The target is bacterial RNA 2',3'-cyclic phosphodiesterase.

Target sequence: MIRLFVALSLPAGLRQRLALMGGGIPGAKWVETDNLHLTLRFIGEVEEGLMEDIDDALLGVDSDPFELTLAGVGHWETRGKANALWAGVEKSPELLHLHDRVEAALVRTGLPPEPRKFAPHVTLARLKNPPATRVGDFLREHGPFRAPPFAVQGFALYSSILGATGPTYREEAFYPLPASG

Starting minibinder sequence: QSSSSSERRAELEQLINELWNQLMELIDRYYSYEARSGSSEDEEAEEEFYAELARIEAEMDDAEEEYRQQ

Co-folded model of the target and the binder:
Amino acid sequence: MIRLFVALSLPAGLRQRLALMGGGIPGAKWVETDNLHLTLRFIGEVEEGLMEDIDDALLGVDSDPFELTLAGVGHWETRGKANALWAGVEKSPELLHLHDRVEAALVRTGLPPEPRKFAPHVTLARLKNPPATRVGDFLREHGPFRAPPFAVQGFALYSSILGATGPTYREEAFYPLPASG
Amino acid sequence: QSSSSSERRAELEQLINELWNQLMELIDRYYSYEARSGSSEDEEAEEEFYAELARIEAEMDDAEEEYRQQ
Repeated sequence: MIRLFVALSLPAGLRQRLALMGGGIPGAKWVETDNLHLTLRFIGEVEEGLMEDIDDALLGVDSDPFELTLAGVGHWETRGKANALWAGVEKSPELLHLHDRVEAALVRTGLPPEPRKFAPHVTLARLKNPPATRVGDFLREHGPFRAPPFAVQGFALYSSILGATGPTYREEAFYPLPASG
Repeated sequence: QSSSSSERRAELEQLINELWNQLMELIDRYYSYEARSGSSEDEEAEEEFYAELARIEAEMDDAEEEYRQQ
């Protein structure tokens, strides 16, 4: 069994900038700089044979390259307690189109469709019982965050390998946009 | 027991980290998509999310309590 997801990697400078937001919140585990990404589709655990079918299907996905802008920060809550921090993604019809193409390709391999609407984000931290004041300070300090647009020139298939200190994401394959001819 | 206490502490640290990773994936997977109220599939997805979230948090609470007692 191998645990998979499809994602966009971020430029190194942008990952570094996001990582500098980290720290200062008790109960937070910050996503490591190299692990910062924008998930297109979570796949989960599959047999290694199905990973080959997934790779073949994703090779058929094509679109023009496009630009994205990360802007703003936010959080999610359960029972009034923040459980994650994220960086926002400005609306992009091109990103939604790419997501839909990836989704369709994965469904053709036999994976179940996701019926809900895609909501892109970059997870910055997971939280458990953080002080509400520290979460509020983070949101106020980084609310004006806006990065220069970056080029999306491809997407990748990642595996998640559990390490001693947290997950290690391994790029299993990269799919350039436009697809190589 | 003292050597087993040190080994148990290390086991609990690993378990707590694994539960944090499960929690991160669950949260990221669920919030990568918007719920649409009124859909039975959306309601089932939400119910499954909260059930799994509660399970992971309970396991983490138990592991953290035992860790504090080591």

All structures and binding effects described here come from computation, not from measurement.

## Variant 1

Consider mutating the starting binder, our first baseline, with Glu18 to Gly, Ile27 to Thr and Tyr33 to Phe. Glu18 touches target Leu162, Ile27 meets target Trp76 and Asn83, and Tyr33 hydrogen-bonds to target His99. Does this raise, lower or preserve binding?

Prediction: Roughly preserves it. The baseline stays.

Gly18 loses its contact, while Thr27 hydrogen-bonds to target Arg126. Phe33 gives up the His99 bond but still packs along target Glu114 and Arg116 to Phe118, suggesting that the ring matters more than the hydroxyl.

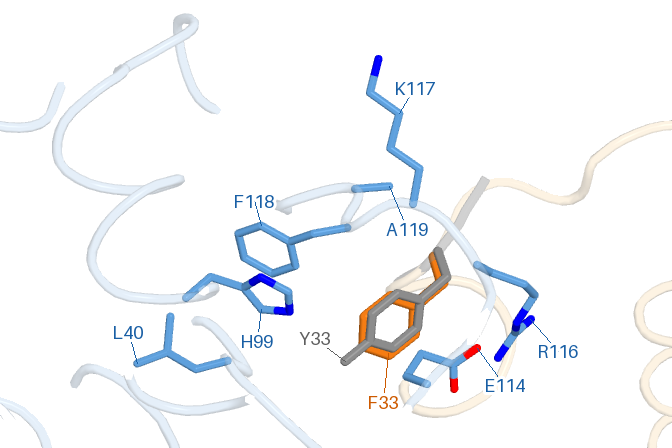
Binder Tyr33 (gray) to Phe (orange), with target His99, Glu114 and Phe118 among the residues in blue. Each close-up shows one of several predicted models, with close polar atoms joined by dashes; the discussion ignores those that don't recur across predictions.

## Variant 2

Binder Gln14 grazes target Leu162, Asn21 rests against target Leu162 and Pro167, and Tyr30 contacts target Arg116. With Gln14 to Asn, Asn21 to His and Tyr30 to His, is binding tightened or loosened?

Prediction: Seemingly neither, so the mutations are not kept.

His21 gains a hydrogen bond to target Ser160, but His30 hardly reaches Arg116. Gain and loss may cancel.

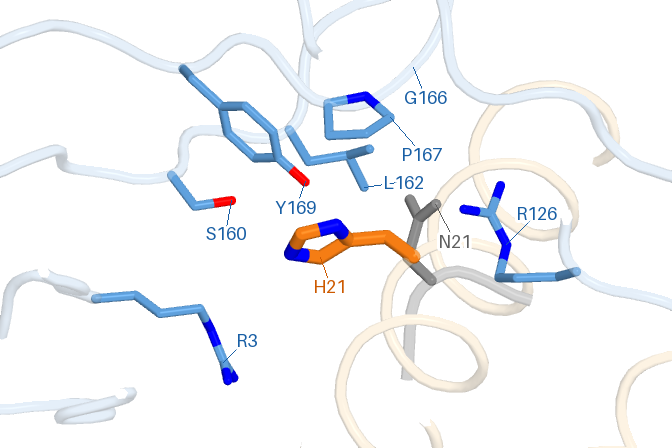
Binder Asn21 to His, with target Ser160, Leu162 and Pro167.

## Variant 3

Binder Glu25 forms a salt bridge with target Arg3, Tyr33 bonds to target His99, and Glu34 pairs backbones with target Lys117. How do Glu25 to Gln, Tyr33 to Phe and Glu34 to Thr rate for binding?

Prediction: Harmful, most likely. The baseline stands.

The variant cannot be placed reliably on the target. Since Phe33 is tolerated in variant 1, suspicion falls on the lost charge at 25 or the branched threonine at 34.

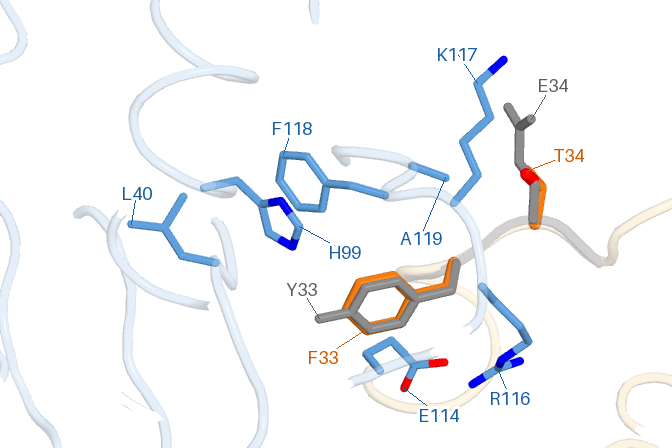
Binder Tyr33 to Phe and Glu34 to Thr, with target His99, Lys117 and Phe118.

## Variant 4

Binder Arg29 lies against target Phe42, and Ser32 shares a backbone hydrogen bond with target Ala119. What is the expected outcome of Arg29 to Lys with Ser32 to Glu?

Prediction: Probably diminished binding. Neither mutation is kept.

No dependable bound structure emerges. A long, charged glutamate may fit poorly where the backbones meet, though Lys29 could also contribute.

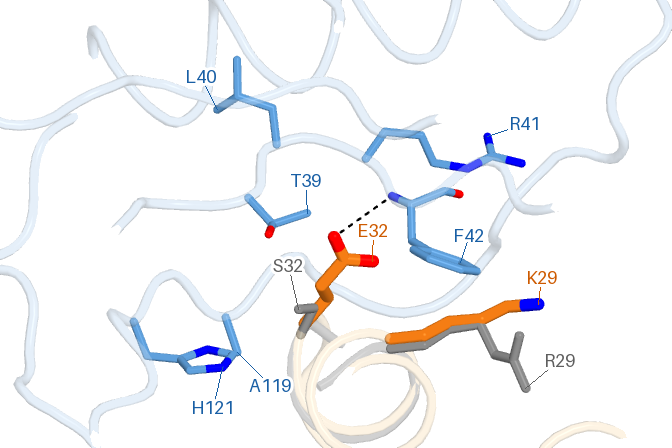
Binder Ser32 to Glu and Arg29 to Lys, with target Phe42, Ala119 and His121.

## Variant 5

Binder Asn21 touches target Leu162 and Pro167, Ser32 bonds to target Ala119, and Glu41 brushes target Pro115. Should you prioritize making Asn21 to Gly, Ser32 to Thr and Glu41 to Leu?

Prediction: No particular reason; computed binding is about the same. The baseline stays.

Thr32 keeps the backbone bond and adds contact with target Phe118, while Leu41 settles against Pro115. Reduced packing at Gly21 may offset these gains.

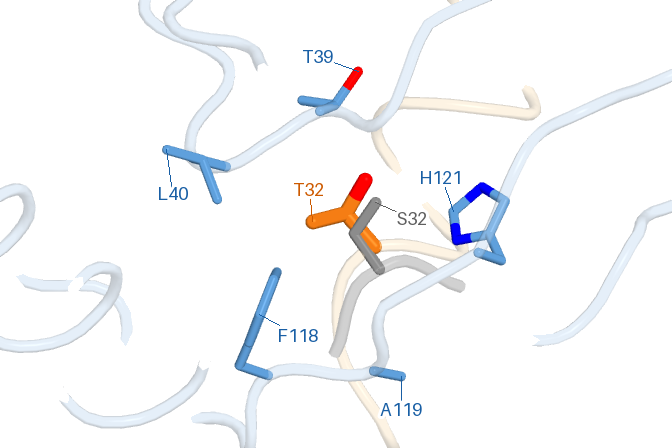
Binder Ser32 to Thr, with target Phe118 and Ala119.

## Variant 6

Consider Arg29 to Gly and Glu57 to Phe. Binder Arg29 touches target Phe42, while Glu57, on the second helix, has no steady partner. Does the pair raise, lower or preserve binding?

Prediction: Raises it. This becomes the baseline.

The Gly29 backbone hydrogen-bonds to target Arg116, Phe57 lies against target Lys128, and binder Leu23 and Ile27 reach target Arg126. Removing a positive charge near the target's arginines may help, as may covering the lysine's hydrocarbon stem with a ring.

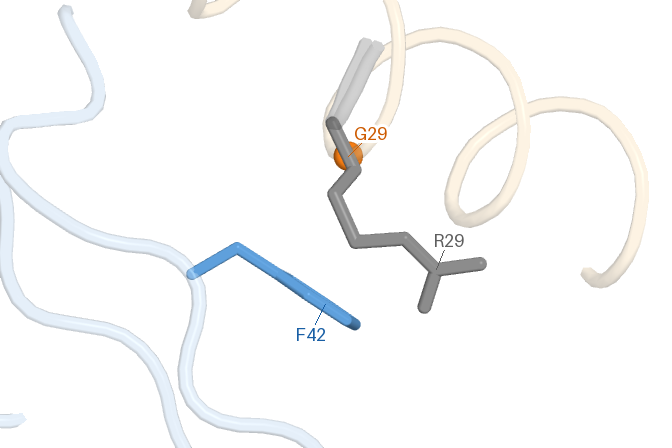
Binder Arg29 to Gly, with target Phe42.

## Variant 7

Binder Asp28 hydrogen-bonds to target His37, Thr39 and Thr123, and Arg36 touches target Pro115. With Asp28 to His and Arg36 to Lys, is binding tightened or loosened?

Prediction: Greatly loosened, by the look of it. The baseline holds.

The binder's placement becomes uncertain. A rigid histidine ring may break the aspartate's bonds without fitting the space, although the effect of Lys36 cannot be separated.

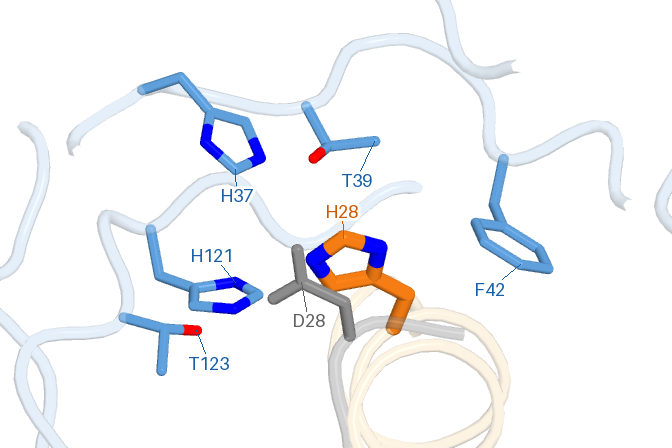
Binder Asp28 to His, with target His37, Thr39 and Thr123.

## Variant 8

Binder Gln14 touches target Ala164, Glu25 engages target Arg3, Phe42 and Ser160, and Tyr50 rests on target Thr78 and Arg79. How would you rate Gln14 to Gly, Glu25 to Asp and Tyr50 to Glu?

Prediction: Beneficial, most likely. All three carry forward.

Gly14 loses its contact. Asp25 drops the Ser160 bond but keeps the Arg3 salt bridge, and Glu50 hydrogen-bonds to Thr78 beside Arg79. An acid plausibly suits that positively charged patch.

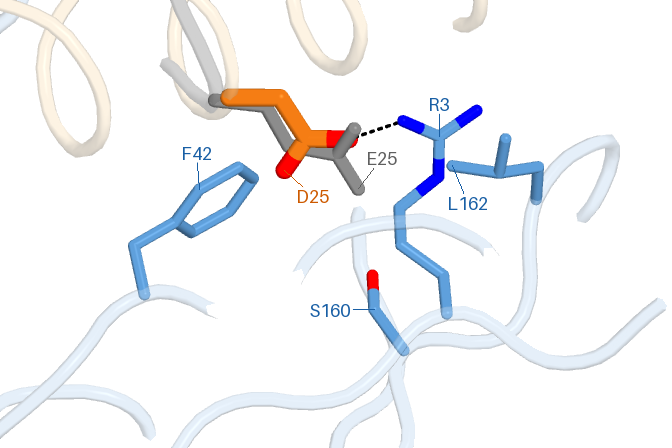
Binder Glu25 to Asp, with target Arg3, Phe42 and Ser160.

## Variant 9

Binder Glu18 bonds to the backbone of target Gly163, while Asp25 and Asp61 form salt bridges with target Arg3 and Lys128, respectively. What should we expect from Glu18 to Arg, Asp25 to Ser and Asp61 to Phe?

Prediction: Probably much diminished binding. The baseline is unchanged.

There is no trustworthy complex to inspect. Stripping away acids and adding an arginine likely spoils the charge match with this basic surface.

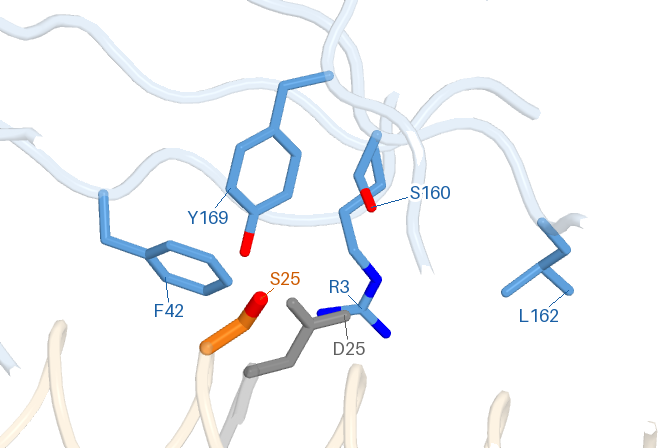
Binder Asp25 to Ser, with target Arg3 and Phe42.

## Variant 10

Binder Leu23 touches target Arg126, Tyr31 packs against target Trp76 and bonds to target Asn83, and Phe57 covers target Lys128. Do Leu23 to Trp, Tyr31 to Leu and Phe57 to Tyr deserve priority?

Prediction: No; modelled binding falls. The baseline stays.

Trp23 spreads onto target Ala84, Thr123 and Ala125, Leu31 trades Asn83 for target His121, and Tyr57 bonds to the backbone of target Leu127. However, binder Trp20 loses its backbone bond to Arg126, and binder Met24 and Ile27 lose their packing there. The new contacts may displace more useful ones.

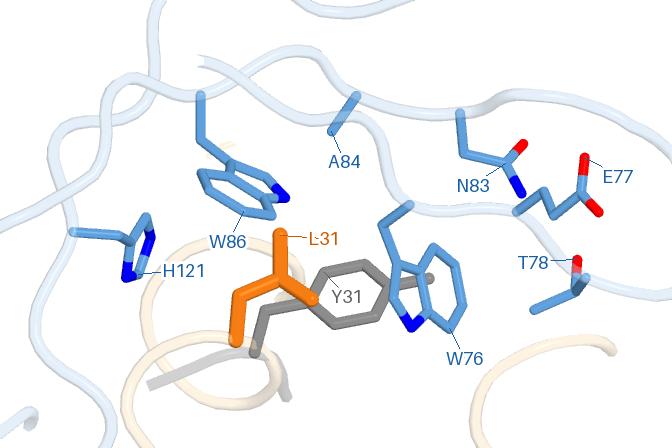
Binder Tyr31 to Leu, with target Trp76, Asn83 and His121.

## Variant 11

Consider Glu18 to Ile alone. This binder glutamate hydrogen-bonds to the backbone of target Gly163. Does the mutation raise, lower or preserve binding?

Prediction: Raises it. Ile18 joins the baseline.

Ile18 packs against Gly163, while binder Asn21 takes over the hydrogen bond and touches target Leu162. Binder Asn17 adds packing with target Ala164. Here the credit belongs to one mutation, perhaps because a nonpolar side chain seats this target loop better.

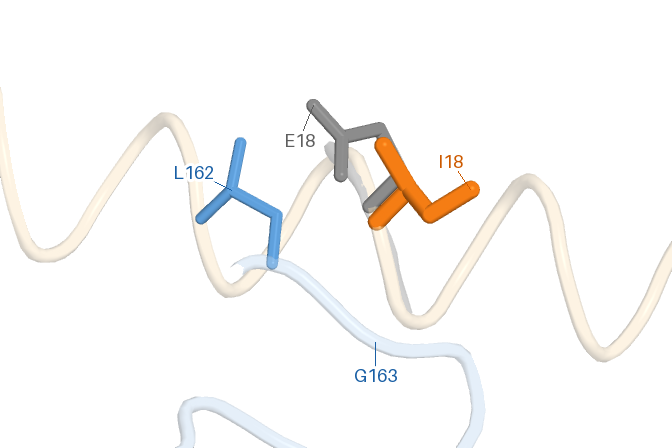
Binder Glu18 to Ile, with target Leu162 and Gly163.

## Variant 12

Binder Asn17 bonds to target Ala164, Trp20 lies against target Lys29, Arg126 and Lys128, and Glu50 engages target Thr78 and Arg79. With Asn17 to Leu, Trp20 to Leu and Glu50 to Ala, does binding tighten or loosen?

Prediction: It appears to loosen sharply. None is kept.

No clear binding arrangement is found. Leucine probably cannot replace tryptophan's broad face among positively charged side chains, but the polar bonds removed at 17 and 50 may matter too.

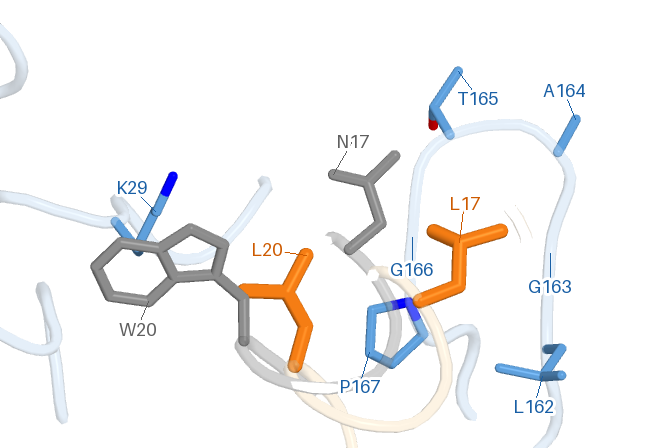
Binder Asn17 to Leu and Trp20 to Leu, with target Lys29 and Ala164.

## Variant 13

Binder Asn21 bonds to the backbones of target Gly163 and Gly166, Asp28 bonds to target His37, and Ala45 has no lasting contact. How do Asn21 to Gly, Asp28 to Met and Ala45 to Leu rate?

Prediction: Most likely beneficial. This is the new baseline.

Gly21 gives up its bonds, Met28 packs against target Phe5, Thr39 and Phe42, and Leu45 reaches target Arg116. Flexible methionine may fit these aromatic neighbors in a way histidine cannot, though its contribution is not isolated.

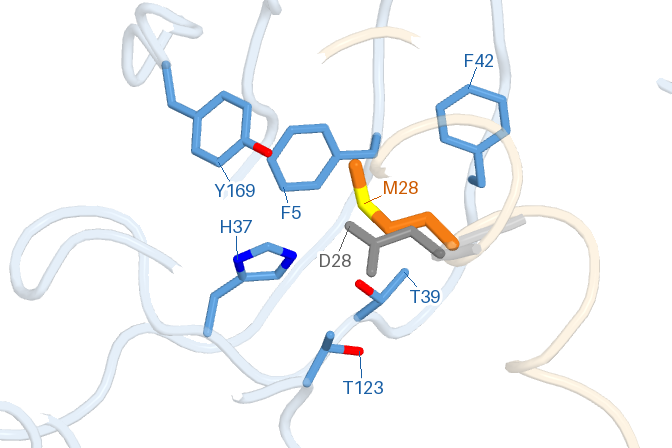
Binder Asp28 to Met, with target Phe5, Thr39 and Phe42.

## Variant 14

Binder Trp20 contacts target Lys29, Arg126 and Lys128, Glu34 pairs with target Lys117, and Asp42 touches target Arg116. What is the expected outcome of Trp20 to Ala, Glu34 to Asn and Asp42 to Ser?

Prediction: Probably far weaker binding. The baseline stands.

Ala20 only grazes Arg126, Asn34 keeps just the backbone bond, and Ser42 loses contact. The missing tryptophan ring is a likely cause, consistent with variant 12.

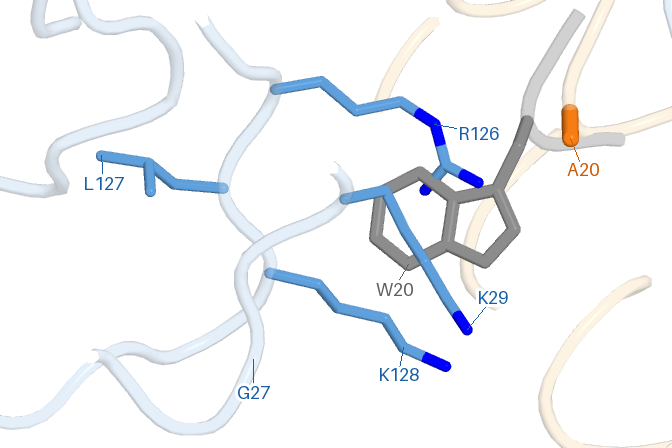
Binder Trp20 to Ala, with target Lys29, Arg126 and Lys128.

## Variant 15

Binder Gly14 skims target Gly163 and Ala164, and Met60 rests against target Lys128. Should you prioritize Gly14 to Glu with Met60 to Arg?

Prediction: No; expected binding falls steeply. Both are dropped.

The modelled complex is too uncertain to show contacts. Arg60 may be repelled by Lys128, or may simply lose methionine's packing, and a role for Glu14 remains possible.

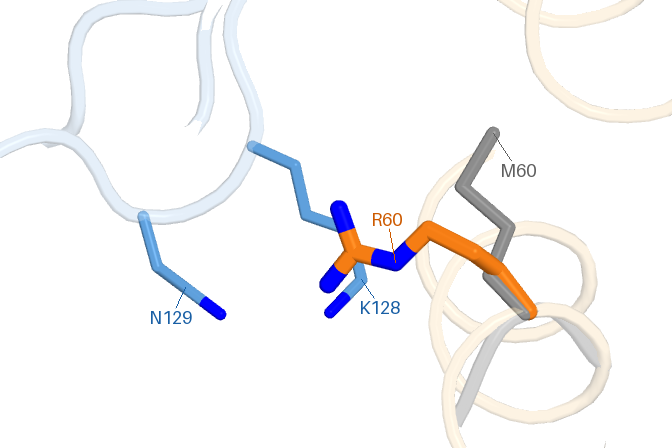
Binder Met60 to Arg, overlaid on the baseline's pose, with target Lys128 and Asn129.

## Variant 16

Consider Asn17 to Asp, Glu34 to Gln and Met60 to Tyr. Binder Asn17 hydrogen-bonds to target Lys29 and Ala164, Glu34 meets target Lys117, and Met60 touches target Lys128. Is binding raised, lowered or preserved?

Prediction: Lowered, by a large margin. The baseline stays.

Without a reliable structure, the cause is open. Aspartate cannot donate hydrogen bonds as asparagine does, Gln34 removes a negative charge near Lys117, and Tyr60 may be too bulky.

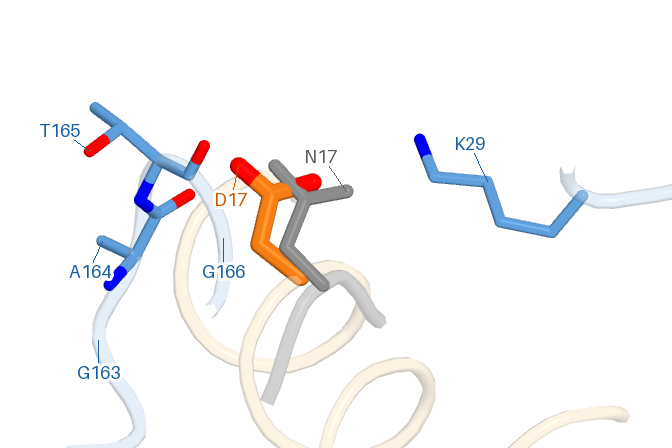
Binder Asn17 to Asp, overlaid on the baseline's pose, with target Lys29 and Ala164.

## Variant 17

Binder Leu23 touches target Arg126, Ser32 bonds to target Ala119, and Leu53 brushes target Thr78 and Asn83. With Leu23 to His, Ser32 to Thr and Leu53 to Glu, is binding tightened or loosened?

Prediction: Tightened, by the look of it. All three enter the baseline.

His23 keeps the Arg126 contact, Thr32 adds target Phe118, and Glu53 lightly touches target Lys81. Binder Glu46 gains a salt bridge with target Arg79, and binder Phe49 meets Asn83. Since variant 5 also carries Thr32 without a net gain, better seating of the second helix may contribute.

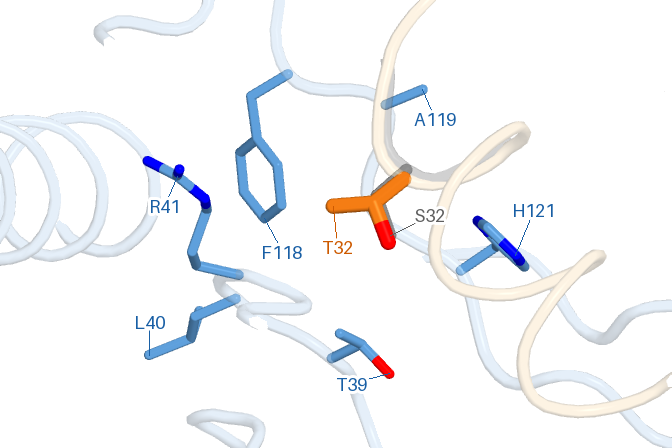
Binder Ser32 to Thr, with target Leu40, Phe118 and Ala119.

## Variant 18

Binder Met28 touches target Phe5 and Phe42, Tyr31 engages target Trp76 and Asn83, and Met60 meets target Lys128. How would you rate Met28 to His, Tyr31 to Asp and Met60 to Trp?

Prediction: Very harmful, most likely. The baseline holds.

The variant finds no convincing position on the target. Polar replacements at 28 and 31 probably sacrifice packing against aromatic rings, and Trp60 may crowd Lys128.

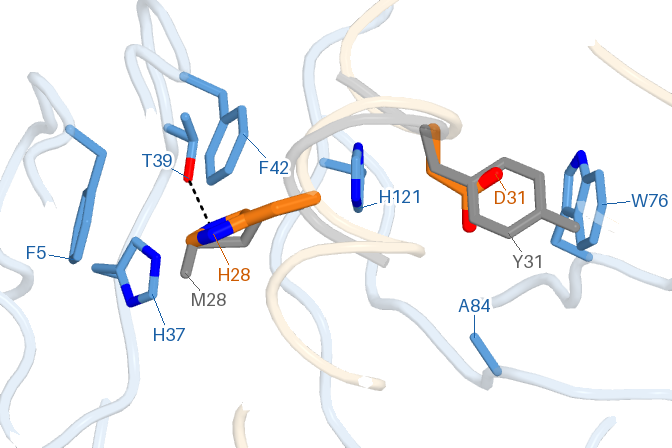
Binder Tyr31 to Asp and Met28 to His, with target Phe5, Phe42 and Trp76.

## What the predictions favor

The best design is variant 17, predicted to bind far better than the start: QSSSSSERRAELEGLINILWGQHMDLIMGYYTYEARSGSSEDEELEEEFEAEEARIFAEMDDAEEEYRQQ

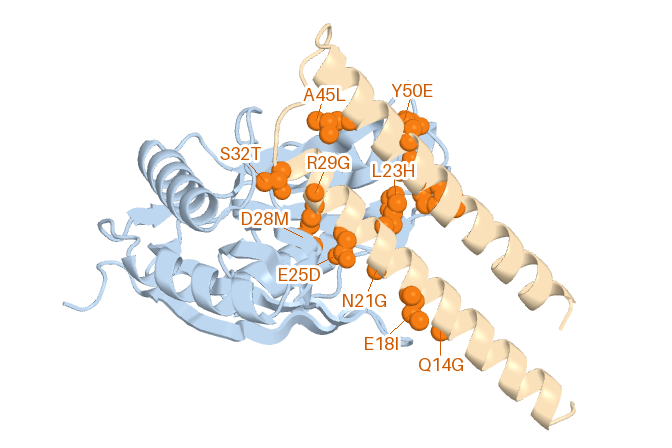
The final complex, with the target pale blue, the binder pale orange and side chains that differ from the start as orange spheres.

The binder's first helix and following loop carry most of the modelled interface. The predictions favor tryptophan at 20 among target Lys29, Arg126 and Lys128, an acid at 25 for target Arg3, flexible methionine at 28 for target Phe5 and Phe42, and tyrosine at 31 for target Trp76 and Asn83. Binder Asn17 and nonpolar Ile18 suit the target loop around Gly163. A small residue at 32, an aromatic at 33 and glutamate at 34 fit along target Arg116 to Ala119.

On the second helix, the favored design places acids at 46 and 50 near target Arg79 and Lys81. It surrounds target Lys128 with nonpolar Phe57 and Met60 and acidic Asp61 and Glu64.

The predictions argue against shrinking binder Trp20, neutralizing position 25, putting histidine at 28 or glutamate at 32, and replacing Asn17, Tyr31, Glu34 or Met60. Only Ile18 is tested alone, so the other preferences are inferred from contacts and grouped mutations.